The site considered here, on an HTH merR-type domain-containing protein from Actinomycetes, posed a problem of mixed chemistry. Arginines, aromatic rings, small hydroxyl side chains and exposed backbone lay close together, and a binder covering such a surface must compensate for the water it strips from each polar group.

The target sequence was: MRISELARAAGVGISTVRFYERRGLVTPTARTHGGYRHYDREALRRLKFVRRAQRLGFTLAEVEQILAVSGATDDDFGDVITEKVAEIEQRLRDLDRVRLALLEVAATGVQEQCPIIAALD

The starting design, a minibinder of 93 residues, was: SLPVETAKSLPTPVEKIFFILAVMLKMSAEERKALMAELRKAFPGRDEEFFHFIGDVSDYAISQGITSAEDLYRLLQRELETAPPERKELILN

Backbone model:
């Protein structure tokens, strides 16, 4: 598929596809002299992965490190994973506090301080 | 040059980009390359993504036959809205 088709299918702008390509996160299947870039379904799948990872809170640098690993583990990759797991665990604790506050409001109503506001602190 | 001085005088990065794109729609490929070289000299503190964004969007706008300011602005808005937050920072700051 051409760049405009890829961009549409992934829900991003064409300049964003070019940005990821310059970073090595997306690679065209073939290029001819003066010809158009062509992308396959693997390029689309990879682009959707990168986009989803960023929406989940991974930095672009973290996504680059994850994609650079080709089946071997090392200390640098382990550190990135460990830090991300800790960050995710903290977000889960925060969400659980909000969930419990919502349940409290549903059961008893708002008291002196809104439980939802307190949970977001 | 006059386009570069005008771009420097505009208050926001979005206004600078839109003006530059509008000027580039009227230029030959050779003139656009010269303008981009001049812009890099005029905006030395800008990230490379500022210039890459301008180049990518202008190339696409020209390839689609965009000639109106309204269509160009819609394209610019769509490209910025769909940019990842980290990229948007590099373009606008």
């Amino acid at each position: 598929m051409r760049i405009s088709e890829l961009a549409r299918a992934a829900g991003v702008g064409i300049s964003t596809v070019r940005f990821y390509e310059r970073r090595g996160l997306v690679t065209p299947t073939a290029r001819t002299h003066g010809g158009y870039r062509h992308y396959d379904r693997e390029a689309l799948r990879r682009l959707k992965f990168v986009r989803r990872a960023q929406r989940l809170g991974f930095t672009l640098a973290e996504v680059e490190q994850i994609l650079a690993v080709s089946g071997a583990t090392d200390d640098d990759f382990g550190d990135v994973i460990t830090e991300k797991v800790a960050e995710i665990e903290q977000r889960l604790r925060d969400l659980d506090r909000v969930r419990l506050a919502l349940l409290e409001v549903a059961a008893t109503g708002v008291q002196e301080q809104c439980p939802i506001i307190a949970a977001l602190d | 040059s006059l386009p570069v001085e005008t771009a420097k005088s505009l208050p926001t990065p979005v206004e600078k980009i839109f003006f530059i794109l509008a000027v580039m729609l009227k230029m030959s490929a050779e003139e656009r390359k010269a303008l981009m070289a001049e812009l890099r000299k005029a905006f030395p503190g800008r990230d490379e993504e500022f210039f890459h964004f301008i180049g990518d969007v202008s190339d696409y706008a020209i390839s689609q036959g965009i000639t109106s300011a309204e269509d160009l602005y819609r394209l610019l808005q769509r490209e910025l809205e769909t940019a990842p937050p980290e990229r948007k920072e590099l373009i606008l700051n």

All structures and binding effects described here were computed, not measured. Each variant was made from the baseline, the best design up to that point, and compared with it. Substitutions always refer to the binder.

## Glu49, Glu79 and Ala83

When Glu49 to Arg, Glu79 to Arg and Ala83 to Val were introduced, predicted binding was greatly weakened. Glu49 had formed a salt bridge with target Arg22, Glu79 had hydrogen-bonded to target Ile14 and Ser15, and Ala83 had grazed target Thr16. The variant could not be placed reliably. The charge reversals were plausible causes, although neither was isolated.

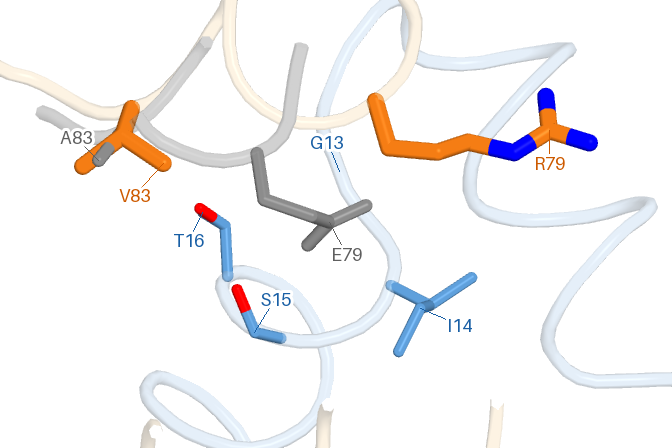
Glu79 to Arg and Ala83 to Val, overlaid on the baseline pose, with old side chains gray, new ones orange and target Gly13, Ile14, Ser15 and Thr16 blue. These views use one predicted model apiece and draw its polar contacts as dashes; some don't hold up in repeat predictions, and the text doesn't count them.

## Valine at position 79

The Glu79 to Val variant was predicted to bind far less tightly than the baseline. Glu79 had lain against target Gly13, hydrogen-bonding to the Ile14 and Ser15 backbone and the Ser15 side chain. A carboxylate suits the exposed amides at the start of a helix, and valine's inability to replace it probably explained why no dependable complex emerged.

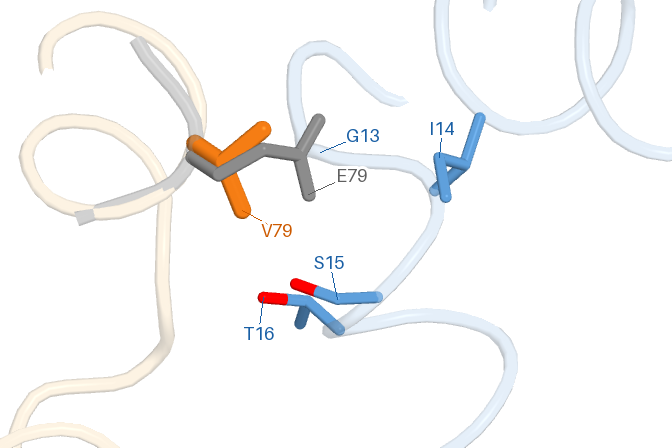
Glu79 to Val, overlaid on the baseline pose beside target Gly13 through Thr16.

## Phe53, Tyr60 and Glu86

Phe53 to Gln, Tyr60 to Trp and Glu86 to His gave what was expected to be a much poorer binder. On the target, Phe53 had contacted Ser15, Tyr60 had covered Ser4 and Ile14, and Glu86 had hydrogen-bonded to Gln54 and the Leu60 backbone. The new arrangement was uncertain, and no single substitution could be blamed.

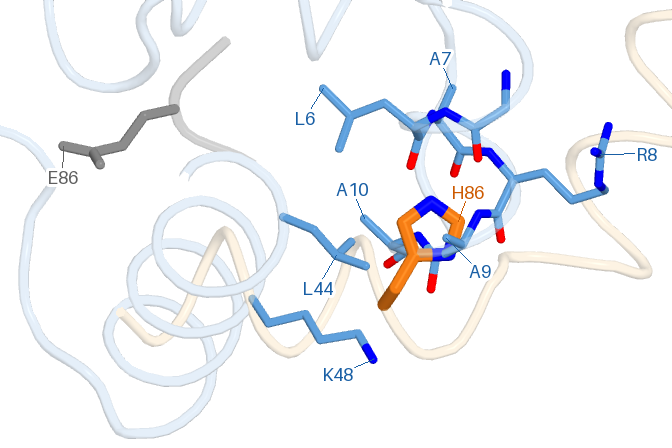
Glu86 to His, overlaid on the baseline pose, with target Glu5 through Ala10, Leu44 and Lys48.

## Tyr60, Glu86 and Leu90

Against the baseline, Tyr60 to Phe, Glu86 to Lys and Leu90 to Tyr gave far weaker computed binding. They removed a hydroxyl near target Ile14, reversed a charge beside target Gln54 and enlarged a residue that had only brushed target Arg23. Without a trustworthy structure, these effects could not be separated.

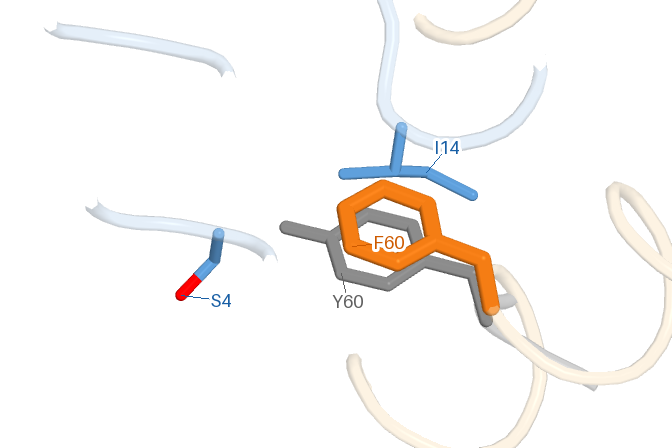
Tyr60 to Phe, overlaid on the baseline pose beside target Ser4 and Ile14.

## Tryptophan at position 49

The model suggested that Glu49 to Trp left affinity lower than before. Tryptophan kept the contact with target Phe19 and lay against Arg22 and Arg23, but the salt bridge to Arg22 was gone. Binder Arg87 also lost its hydrogen bond to the target Ser15 side chain and its proximity to Arg22. The added packing apparently did not repay the polar losses.

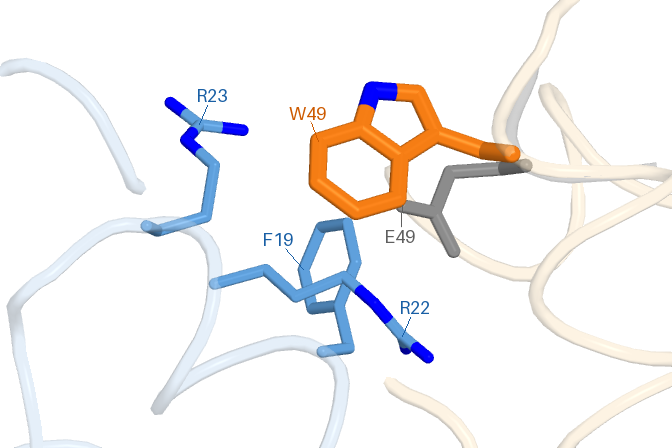
Glu49 to Trp, with target Phe19, Arg22 and Arg23.

## Leucine, tyrosine and glycine in helix 4

With Glu49 to Leu, Phe53 to Tyr and Tyr60 to Gly introduced, modelled binding fell sharply, and the binder's position became uncertain. Leucine could not pair with the charge of target Arg22, while glycine left nothing to cover target Ser4 and Ile14 and may have destabilized the binder's helix.

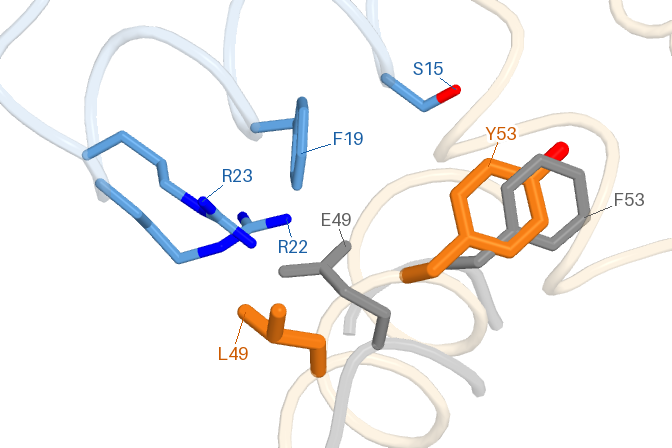
Glu49 to Leu and Phe53 to Tyr, overlaid on the baseline pose beside target Ser15, Phe19, Arg22 and Arg23.

## Lysine at position 79

The complex with the Glu79 to Lys variant was predicted to be far weaker than the baseline, and its geometry was unresolved. Lysine is long and polar, yet, like valine, its side chain cannot accept hydrogen bonds from the target backbone at Ile14 and Ser15. Both results pointed to a need for an acceptor, probably a negatively charged one.

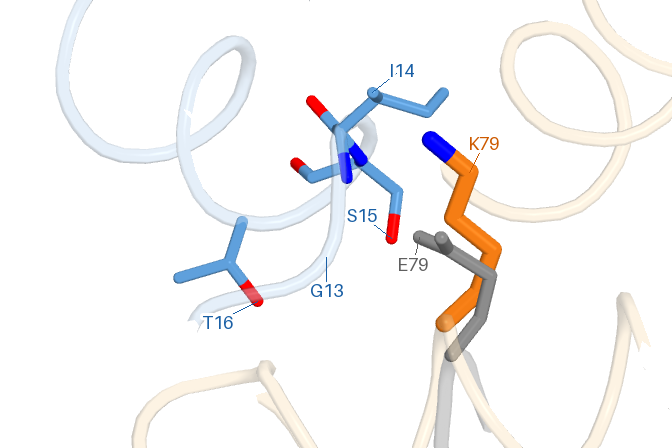
Glu79 to Lys, overlaid on the baseline pose beside target Gly13 through Thr16.

## Asp56, Glu79 and Arg87

Asp56 to Gln, Glu79 to His and Arg87 to His made a much poorer predicted binder, with no settled placement. Asp56 had formed salt bridges with target Arg18 and Arg22, and Arg87 had contacted target Ser15 and Phe19. Losing Glu79 might alone have sufficed, so little could be concluded about the other positions.

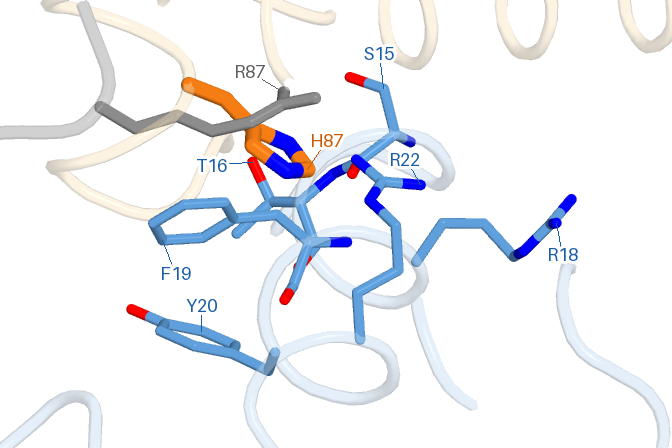
Arg87 to His, overlaid on the baseline pose near target Ser15, Arg18, Phe19 and Arg22.

## Asp56, Tyr60 and Glu79

Relative to the baseline, Asp56 to Asn, Tyr60 to Ile and Glu79 to Phe gave much weaker predicted binding. The new contacts could not be established, but the substitutions removed the charge facing target Arg18 and Arg22, the ring against Ile14 and the carboxylate at Ser15. Any of these losses could have contributed.

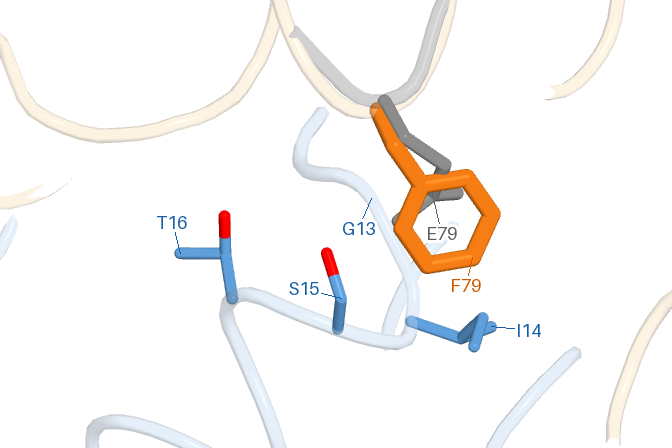
Glu79 to Phe, overlaid on the baseline pose beside target Gly13 through Thr16.

## Glutamines and valine in helix 4

The model indicated that Glu49 to Gln, Phe53 to Val and Tyr60 to Gln left affinity far lower. Although Glu79 remained, no convincing complex was found. This suggested that the salt bridge to target Arg22 and the aromatic contacts with target Ser4, Ile14 and Ser15 also mattered, at least collectively.

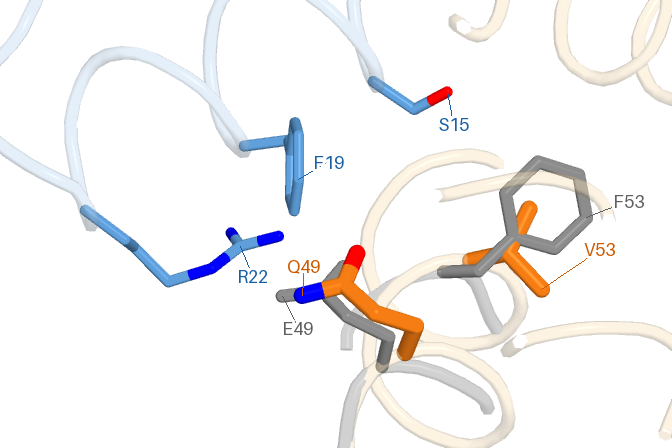
Glu49 to Gln and Phe53 to Val, overlaid on the baseline pose beside target Ser15, Phe19 and Arg22.

## Tyrosine at position 52

When His52 to Tyr was introduced, predicted binding was essentially unchanged. Tyrosine still rested against target Arg22 but lacked histidine's hydrogen bond to it, while binder Pro84 gained contact with target Gln54. The bond thus seemed dispensable or readily offset, and the baseline kept histidine.

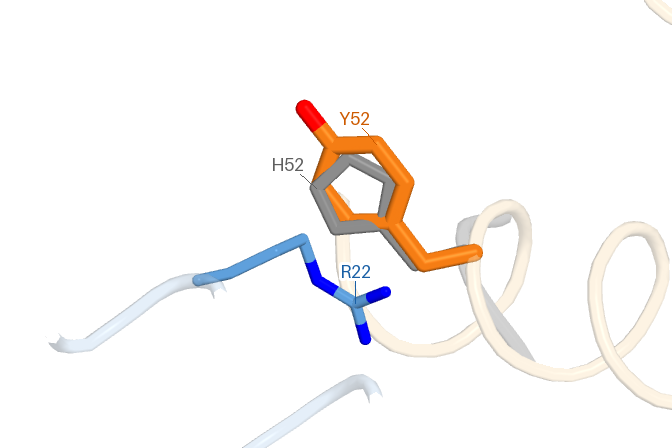
His52 to Tyr, with target Arg22.

## Glu49, Glu79 and Pro84

The variant carrying Glu49 to Asp, Glu79 to Val and Pro84 to Ile was computed to bind far less tightly, in no well-defined orientation. It shortened the acid facing target Arg22 and replaced the proline against target Thr16. Valine at position 79 had already been damaging alone and could have accounted for the result.

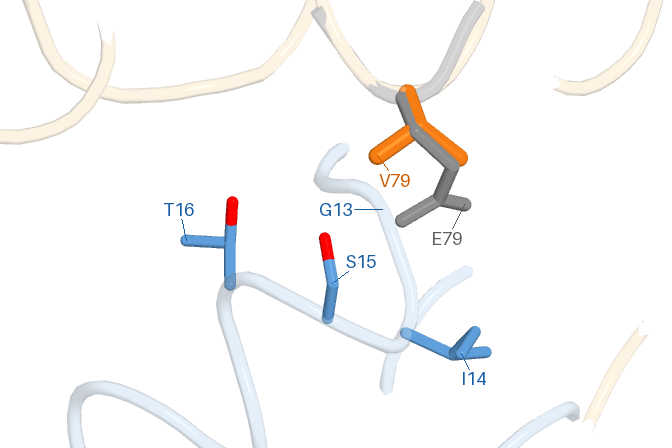
Glu79 to Val in this variant, overlaid on the baseline pose beside target Gly13 through Thr16.

## Leucine at position 87

Arg87 to Leu yielded a far better predicted binder and became the new baseline. Arginine had hydrogen-bonded to target Ser15 and touched Phe19, but held its positive charge close to target Arg22. Leucine kept only the Phe19 contact. Binder Pro84 now reached that ring too, while binder Asp56 lost contact with Ser15. Relief of repulsion and a more nonpolar setting for Phe19 probably outweighed the lost hydrogen bonds.

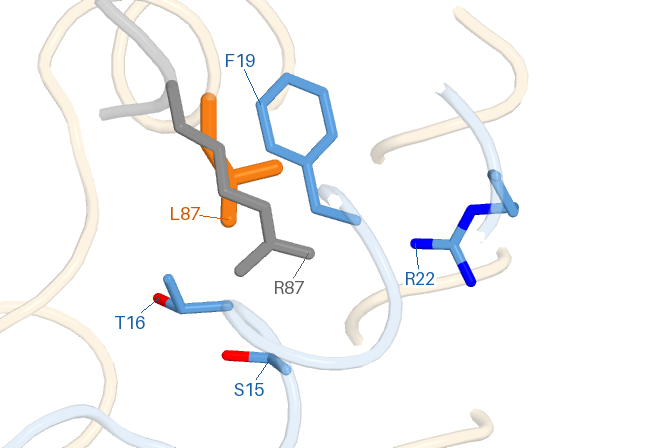
Arg87 to Leu, with target Ser15, Thr16, Phe19 and Arg22.

## Aspartate at position 85

Compared with the Leu87 baseline, Pro85 to Asp was about equivalent in predicted binding and was not retained. Neither residue made lasting contact with the target, consistent with a position in helix 6 that contributed little to the interface.

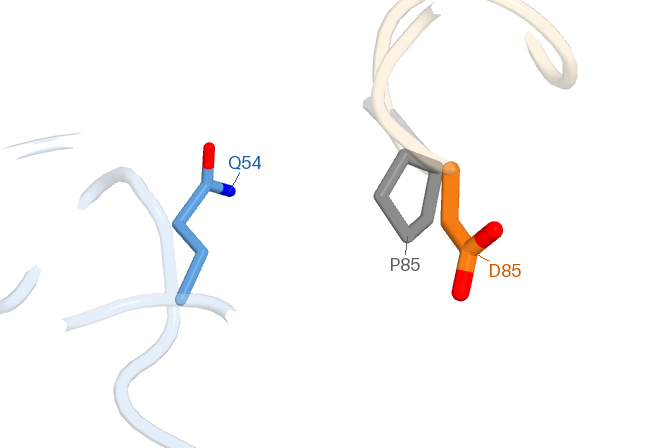
Pro85 to Asp, with target Gln54.

## Val4, Met36 and Leu87

The model suggested that Val4 to Ala, Met36 to Leu and Leu87 to Phe left affinity about where it was. Positions 4 and 36 had no persistent target contact before or after. Phenylalanine touched target Ser15 and Thr16 as well as Phe19, without evident benefit. Either hydrophobic residue appeared acceptable at position 87, and the baseline stood.

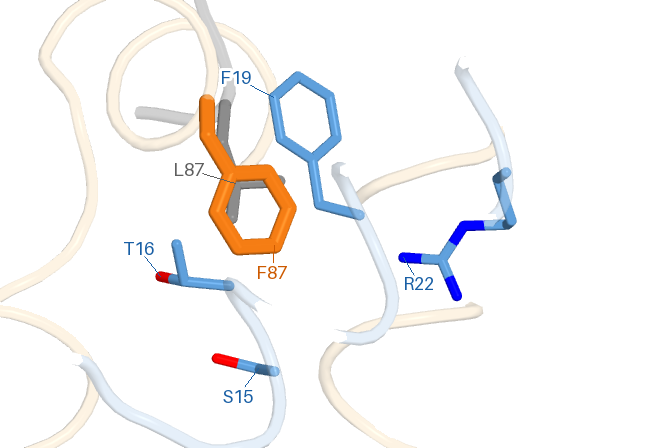
Leu87 to Phe, with target Ser15, Thr16, Phe19 and Arg22.

## Ala83, Glu86 and Leu87

Introducing Ala83 to Ile, Glu86 to Leu and Leu87 to Asn greatly weakened predicted binding and left the interface undetermined. Asparagine put a polar amide where leucine had met target Phe19, isoleucine may have crowded target Thr16, and Leu86 could not hydrogen-bond to target Gln54. Their individual costs were unknown.

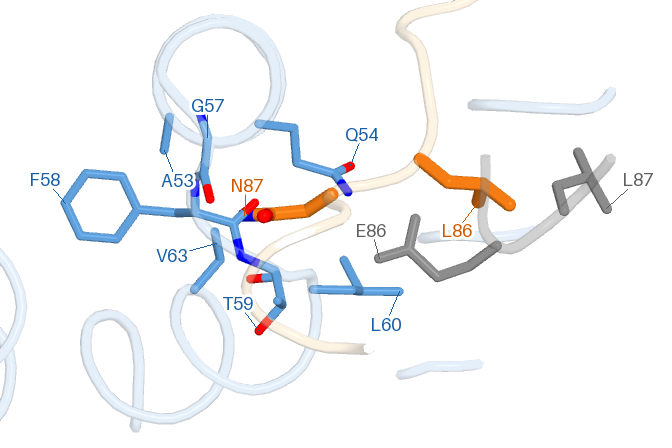
Glu86 to Leu and Leu87 to Asn, overlaid on the baseline pose near target Gln54, Phe58, Thr59 and Leu60.

## Leucine at position 86

The variant with only Glu86 to Leu was predicted to bind about as tightly as the baseline and was not adopted. Leucine preserved the contacts with target Phe19 and Leu60 but gave up the hydrogen bonds to Gln54 and the Leu60 backbone. Packing seemed sufficient here, so the preceding loss more probably arose from Ile83, Asn87 or the combination.

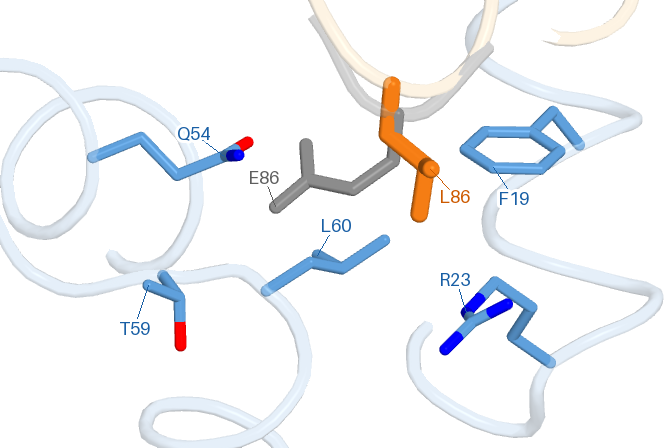
Glu86 to Leu, with target Phe19, Arg23, Gln54, Thr59 and Leu60.

## Val4, Gly45 and Arg78

Val4 to Ala, Gly45 to Asp and Arg78 to His gave a better predicted binder, and all were carried forward. None of the original residues had steadily engaged the target, and of the new ones only His78 reached it, lightly brushing Val12 and Gly13. The contacts did not explain the gain. A more negative binder might have suited this arginine-bearing site, but that remained conjecture.

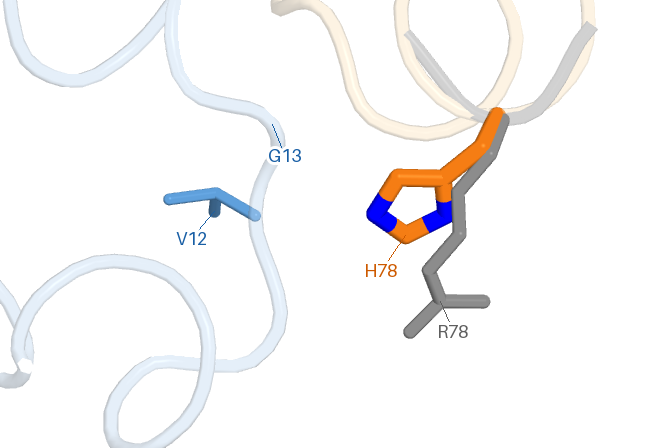
Arg78 to His, with target Val12 and Gly13.

## The resulting design

The best design combined Arg87 to Leu with Val4 to Ala, Gly45 to Asp and Arg78 to His. It was predicted to bind far better than the starting design, through a confidently modelled interface.

Its sequence was: SLPAETAKSLPTPVEKIFFILAVMLKMSAEERKALMAELRKAFPDRDEEFFHFIGDVSDYAISQGITSAEDLYRLLQHELETAPPELKELILN

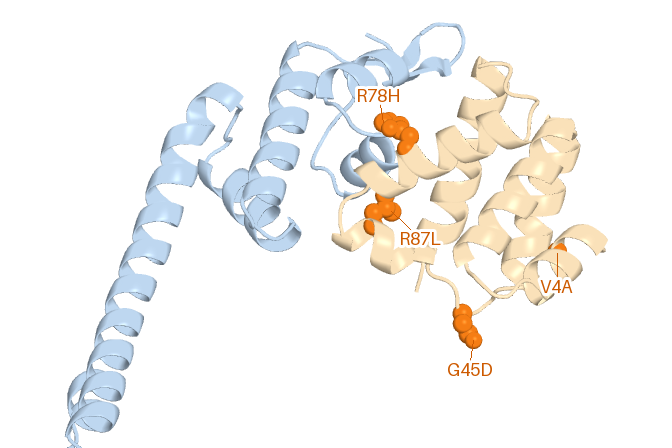
The whole final complex, with the target pale blue, the binder pale orange and the side chains that differ from the start as orange spheres.

The predictions favored glutamate at binder position 79, hydrogen-bonded to the target at Ile14 and Ser15. Every variant that replaced it fared far worse. Nearby, binder Thr82 bonded to the target Gly13 backbone and binder Pro84 lay against target Thr16, Phe19 and Tyr20, although neither was tested alone. Along binder helix 4, the favored pattern was acidic residues at 49 and 56, facing target Arg22 and Arg18, with Phe53 and Tyr60 covering target Ser15, Ser4 and Ile14. Of these, only position 49 was varied in isolation.

At binder position 87, the predictions preferred a hydrophobic side chain, leucine or apparently phenylalanine, against target Phe19. Positions 52 and 86 tolerated tyrosine and leucine respectively, which kept the packing without the hydrogen bonds. On this computed evidence, the things to avoid were losing the carboxylate at 79, trading the salt bridge at 49 for bulk, replacing several helix 4 contacts at once, and placing positive charge beside target Arg22.